User: What is the target, and where does the binder sit?

Reply: The target is a CheW-like domain-containing protein from Pseudomonas. The site spans several strands, neighboring loops and the C-terminal end. All structures and binding outcomes here are computed predictions, not measurements.

User: The target sequence is: MSPSLTAFELLLQIDRRCRSLAADLPSQPTHRHAWSGIGFRLGERWYVAPMEEVSEVLHEPRHTHLPGVKPWVRGVANLRGRLLPLMDLCGFFGHELSTVRKQRRVLVVDHGEVFAGLLVDEVLGLQHFTQDNLEPMQAGDRDYPEAAFVKGRFRGERQWQVFSPFALTQSEGFMDVAI

The starting minibinder, 71 residues long, is: MYPELVEAARKGLELLENSDDEEVRESGRDLRELFEEALAEGAYEDSIRFFVKMLYKILFNLYRKKNSSHH

Folding the sequences together gives this model.
Amino acid sequence: MSPSLTAFELLLQIDRRCRSLAADLPSQPTHRHAWSGIGFRLGERWYVAPMEEVSEVLHEPRHTHLPGVKPWVRGVANLRGRLLPLMDLCGFFGHELSTVRKQRRVLVVDHGEVFAGLLVDEVLGLQHFTQDNLEPMQAGDRDYPEAAFVKGRFRGERQWQVFSPFALTQSEGFMDVAI
Amino acid sequence: MYPELVEAARKGLELLENSDDEEVRESGRDLRELFEEALAEGAYEDSIRFFVKMLYKILFNLYRKKNSSHH
Repeated sequence: MSPSLTAFELLLQIDRRCRSLAADLPSQPTHRHAWSGIGFRLGERWYVAPMEEVSEVLHEPRHTHLPGVKPWVRGVANLRGRLLPLMDLCGFFGHELSTVRKQRRVLVVDHGEVFAGLLVDEVLGLQHFTQDNLEPMQAGDRDYPEAAFVKGRFRGERQWQVFSPFALTQSEGFMDVAI
Repeated sequence: MYPELVEAARKGLELLENSDDEEVRESGRDLRELFEEALAEGAYEDSIRFFVKMLYKILFNLYRKKNSSHH
């Protein structure tokens, strides 16, 4: 590839960043209530975590086993000098973690004093919704343990349950019992 | 560097490595490797503090399980 084409590509990327920053200015919002999150799966149910509640998504890292902890505490990993406890979210809710290891991902929660990795069966990437379409959970929709942390749902071809990692990691039943 | 926290971590690791349970001893050696690698990579105070809290909670849990099985 020629140096002039490479320089052109770099300038184009800088121009896109400038336009993106300008578009973020709140002058005339045409879509008032956009909602975005990270789609993931636990067993047979599909969830979406609010974007601001997940700091990153990782492949399952190598980790060191911990003695004397709950079975759903997978271990601890070293991420460039940060120590990340890994929690099997499927196991925590009483499901078996998928044997398809290539699909597994870790949702990292890095908020306040919480730094934890949530191992899930699959991540389906960024999901976009209109907040006005967020439906509250009904009484009959709460007959599974994950429902305690579900804030609502988006309907479509697939039903997405809004799962709050912050609600989970701040609960007494998760961080205090884990270790 | 955070010498008091590092000392506490290394003492906790020594207790695991000298357990009378072989599985616990092996875990202690693996955790020492993890901790020393994190230090070499410039572990933050928060990471070292977390590791210390984790170690001593594990030690407490192992002590409680051992004593509960004798009561």

What happens with binder Asp30, Leu31 and Ile58 all changed to Tyr?

Reply: Predicted affinity decreases sharply, and no reliable pose emerges. Originally, binder Leu31 in helix 2 rests against target Thr64 and Leu66, and Ile58 in helix 3 against target Leu66, Pro67 and Val69; Asp30 only grazes the target. The rings may crowd this largely nonpolar patch, but their effects cannot be separated.

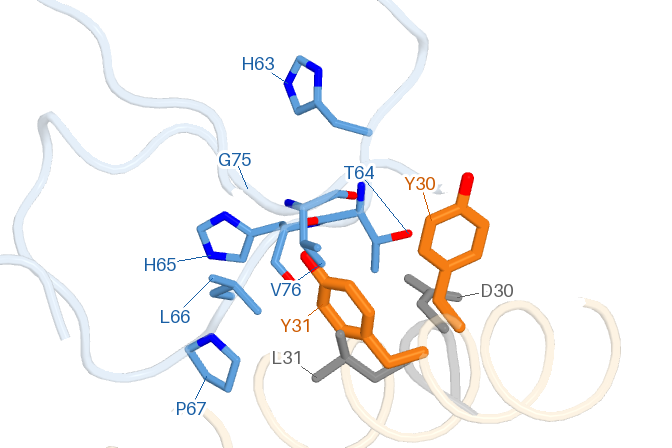
Leu31 to Tyr and Asp30 to Tyr are overlaid on the earlier pose near target Thr64, Leu66 and Pro67, with old side chains gray, new ones orange and target residues blue. In every panel, a dashed line is a polar contact in that particular model; the text goes by what most predictions agree on, which may be fewer bonds.

User: What about Val24 to Ala, Asp30 to Glu and Glu41 to Asn, all in helix 2?

Reply: The calculation strongly disfavors this design and cannot place it confidently. Binder Val24 and Asp30 start with marginal contacts, whereas Glu41 hydrogen-bonds to target Asn78 and the Gly81 backbone and lies against Arg80. Losing that acid may contribute.

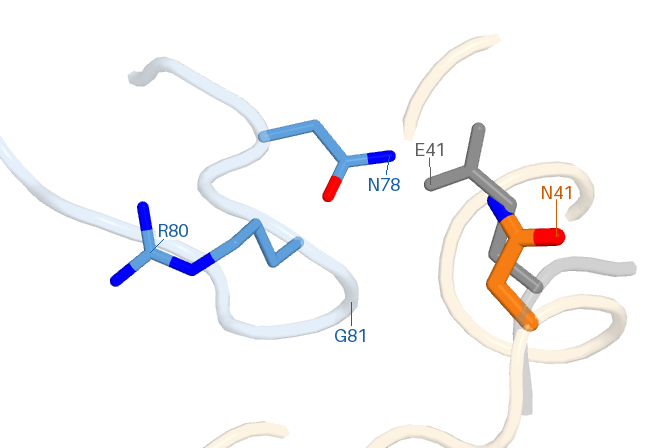
Glu41 to Asn is shown with target Asn78, Arg80 and Gly81.

User: And Glu23 to Thr, Leu34 to Tyr and Asn61 to Ile?

Reply: Computed binding goes far down, leaving the pose uncertain. In the starting binder, Glu23 has no lasting contact, Leu34 in helix 2 nestles against target Val76, Asn78 and Leu83, and Asn61 in helix 3 hydrogen-bonds to the target's Gly68 backbone. Tyrosine may be too bulky, and isoleucine's side chain cannot make that bond.

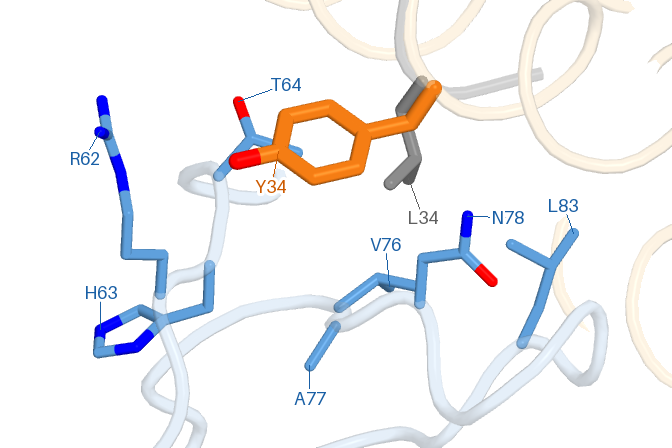
Leu34 to Tyr appears beside target Val76, Asn78 and Leu83.

User: How does Ser27 to Tyr fare?

Reply: Predicted affinity is lower. This helix 2 position keeps target Pro67 and adds His65, but binder Leu31 loses target Leu66. The ring may disturb neighboring packing.

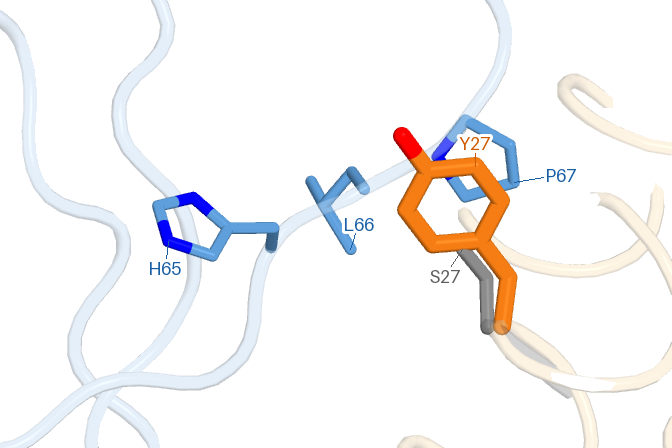
Ser27 to Tyr is drawn with target His65, Leu66 and Pro67.

User: What of Glu41 to Arg, Lys57 to Arg and Lys65 to Gln?

Reply: Together they are predicted to destabilize the complex greatly. Binder position 41 loses its hydrogen bonds and brings positive charge near target Arg80. In helix 3, Arg57 loses lysine's bonds to the backbone of target Asp176 and Ile179, while position 65 still only brushes target Gly68.

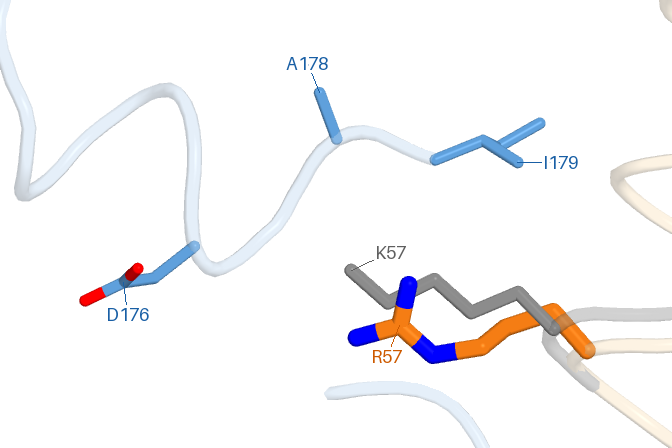
Lys57 to Arg appears with target Asp176, Ala178 and Ile179.

User: What does Leu34 to Ala do alone?

Reply: Predicted affinity is much lower. Alanine gives up leucine's packing, merely skimming target Thr64 and Leu83, and the binder shifts. This suggests that the target's strands need a sizable nonpolar side chain here.

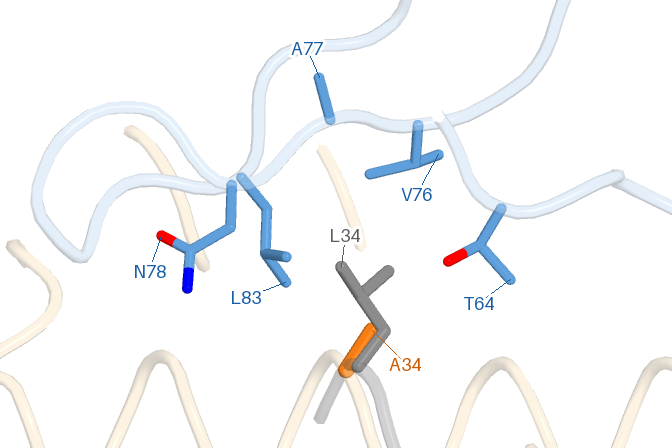
Leu34 to Ala is shown near target Thr64, Val76 and Leu83.

User: And Glu41 to Lys?

Reply: Computed binding goes down. The bonds to target Asn78 and Gly81 disappear, and lysine finds no stable partner. Repulsion from target Arg80 plausibly contributes.

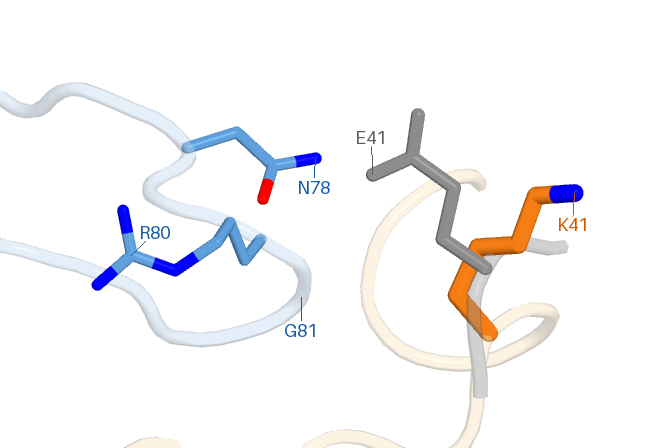
Glu41 to Lys is drawn beside target Asn78, Arg80 and Gly81.

User: How about Leu34 to Met?

Reply: Predicted affinity is about the same, so the starting design remains the current lead. Methionine keeps only target Val76 among leucine's partners, but its flexible, nonpolar bulk apparently suffices.

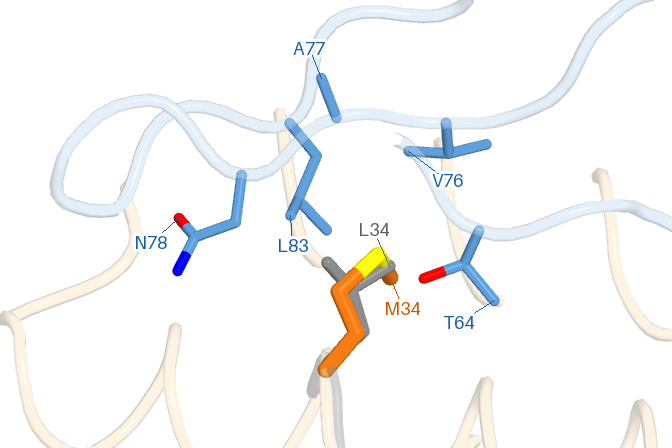
Leu34 to Met appears with target Val76, Asn78 and Leu83.

User: What follows from Asp30 to Glu, Leu34 to Lys and Lys57 to Gln?

Reply: This design is heavily disfavored by the calculation. Binder Lys34 retains target Asn78 but loses Val76 and Leu83, and position 30 stays peripheral. Binder Gln57 bonds instead to the backbone of target Met175, Val177 and Ala178. Charge on the nonpolar patch is a plausible cause, though it is not isolated.

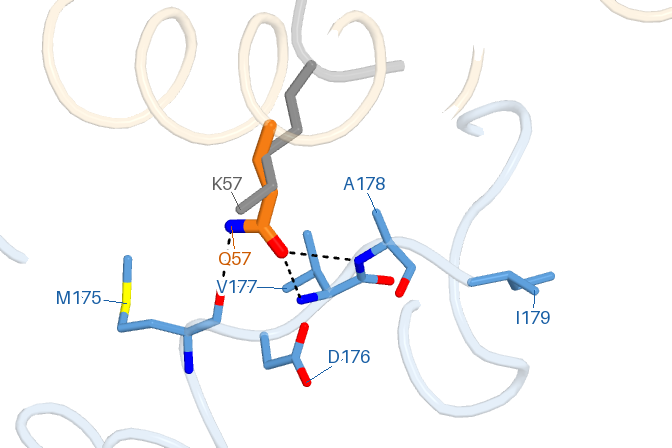
Lys57 to Gln is shown along target Met175 through Ile179.

User: And Asp30 to Gly, Glu41 to Leu and Leu62 to Gln?

Reply: Predicted affinity decreases steeply. Binder Leu41 touches target Gly81 without glutamate's hydrogen bonds, Gln62 in helix 3 loosens the contact with target Gly68, and Gly30 remains marginal. The lost bonds may matter, but no single substitution can be blamed.

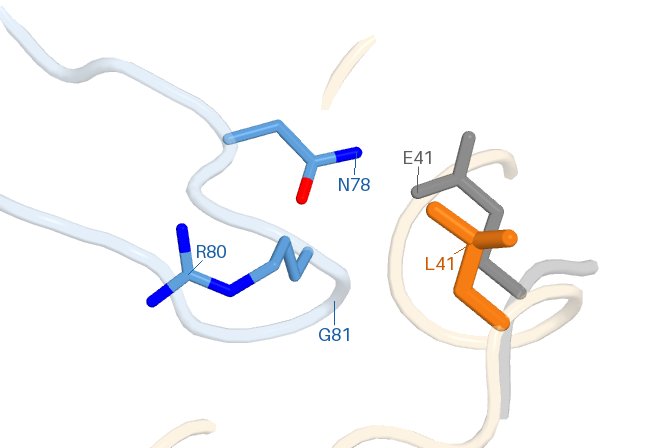
Glu41 to Leu appears near target Asn78, Arg80 and Gly81.

User: What about Lys57 to Met?

Reply: Computed binding is essentially unchanged, and the substitution is not kept. Methionine trades the backbone bonds to target Asp176 and Ile179 for packing against Val177, so those bonds seem replaceable.

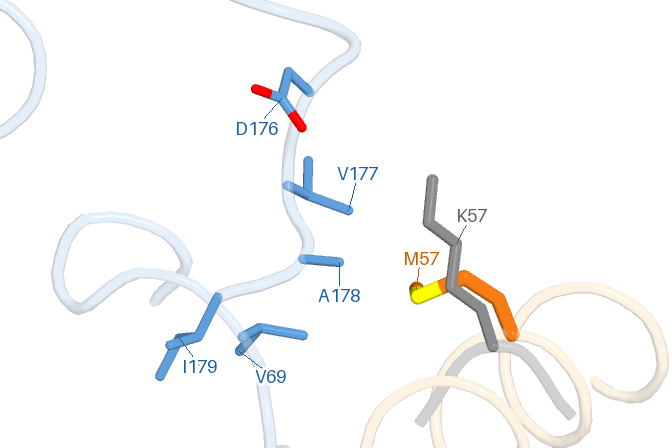
Lys57 to Met is drawn with target Asp176, Val177 and Ile179.

User: How does Asp46 to Gly fare?

Reply: Predicted affinity increases, making this the current lead. The aspartate, early in helix 3, has no persistent contact, and glycine scarcely reaches target Phe115. Elsewhere, binder Leu16 and Val24 gain target Pro67 and binder Phe35 gains target Leu83, while binder Met54 and Lys57 lose contacts. The same gains occur in disfavored designs, so the contacts do not explain this result.

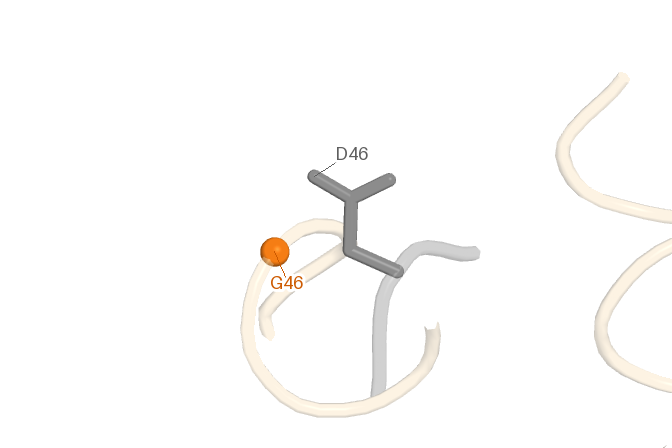
Asp46 to Gly is shown, with no target residue close enough to draw.

User: On that background, what does Lys65 to Arg do?

Reply: Predicted affinity holds level, and the current lead stays. Arginine, late in helix 3, rests against target Ile179, which lysine only grazes, without evident benefit.

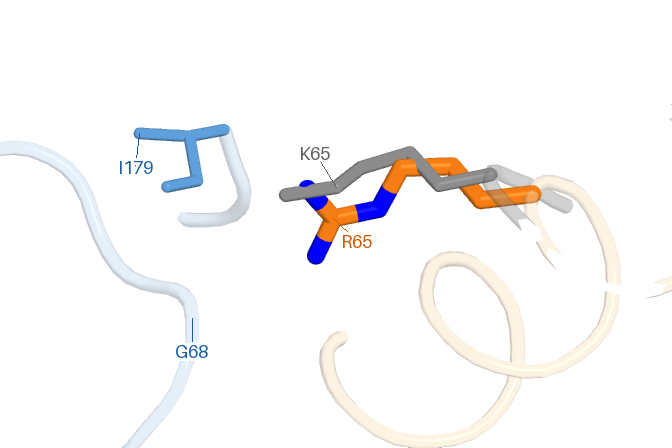
Lys65 to Arg appears beside target Gly68 and Ile179.

User: And Asp30 to Asn?

Reply: The calculation has no clear preference, so aspartate stays. Both side chains just brush target Thr64, suggesting that this charge matters little.

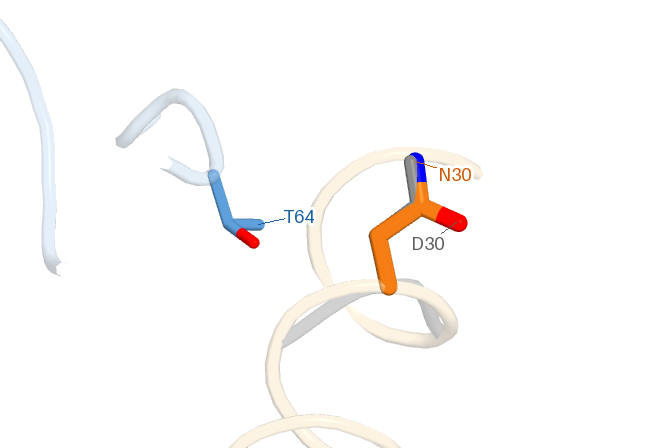
Asp30 to Asn is shown with target Thr64.

User: What about Glu41 to Asp?

Reply: Computed binding hardly moves, and glutamate is retained. The shorter acid loses target Arg80 and Gly81 but still hydrogen-bonds to Asn78. A negative group reaching that asparagine may be what counts.

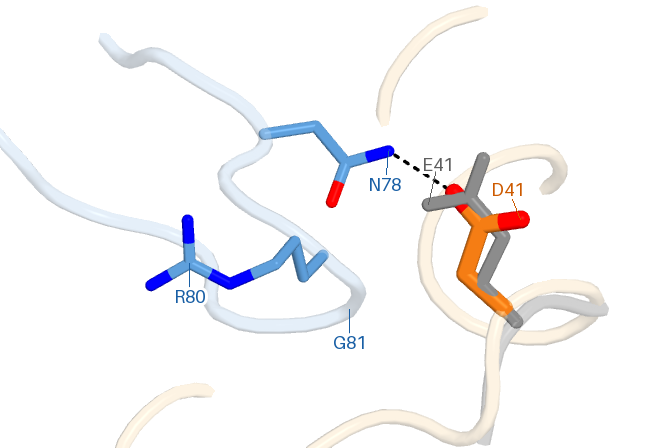
Glu41 to Asp is drawn near target Asn78, Arg80 and Gly81.

User: What happens with Met54 to Ile, Asn61 to Gly and Lys65 to Arg?

Reply: These helix 3 substitutions are predicted to stabilize the complex, and all enter the current lead. Binder position 54 moves from target Pro85 and Met87 to Val177, while position 61 largely releases target Ala178. Binder Arg65 lies against target Ile179 and hydrogen-bonds to its backbone. The helix may fit the target's tail better, but arginine alone makes no clear difference and the other substitutions are not isolated.

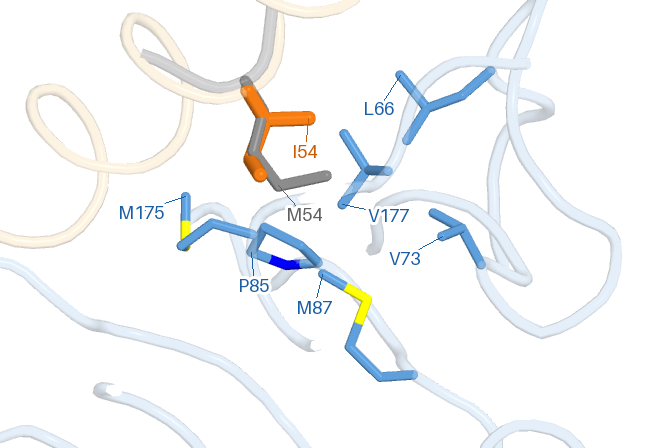
Met54 to Ile appears with target Pro85, Met87 and Val177.

User: Which design is best overall?

Reply: The one carrying Asp46 to Gly, Met54 to Ile, Asn61 to Gly and Lys65 to Arg. Its predicted affinity is far higher than the starting design's, and its interface is modelled with confidence.

Its sequence is: MYPELVEAARKGLELLENSDDEEVRESGRDLRELFEEALAEGAYEGSIRFFVKILYKILFGLYRRKNSSHH

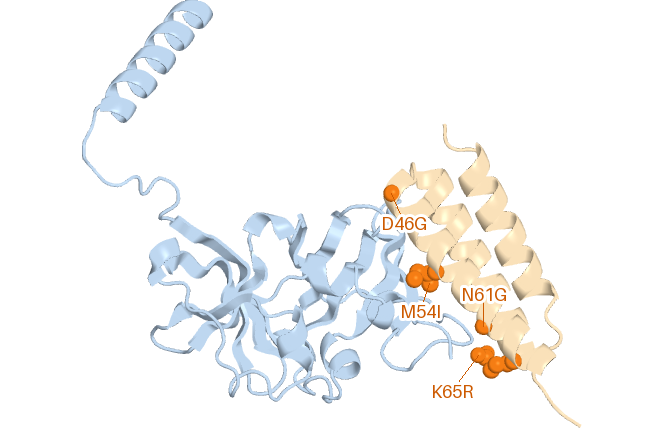
The whole final complex shows the target in pale blue, the binder in pale orange and the substituted side chains as orange spheres.

User: What does this target want from a binder?

Reply: The predictions favor a sizable nonpolar side chain, Leu or Met, at binder position 34 against target Val76, and an acid, Glu or Asp, at binder position 41 bonding to target Asn78. They also favor binder Gly46, and Ile54, Gly61 and Arg65 as a set.

In the modelled interface, binder Leu31 and Ile58 cover the loop around target Leu66, while binder Phe35, Phe50 and Phe51 cover the strands around target Leu83 and Pro85. Nonpolar side chains seem to suit these positions, though none is varied alone. Binder position 30 tolerates Asn, and 57 tolerates Met.

The predictions disfavor Ala at binder position 34, Lys at 41 and Tyr at 27. With less certainty, since the evidence comes from combined substitutions, they also argue against Tyr or Lys at 34, other nonacidic residues at 41, and tyrosines at 30, 31 and 58 together.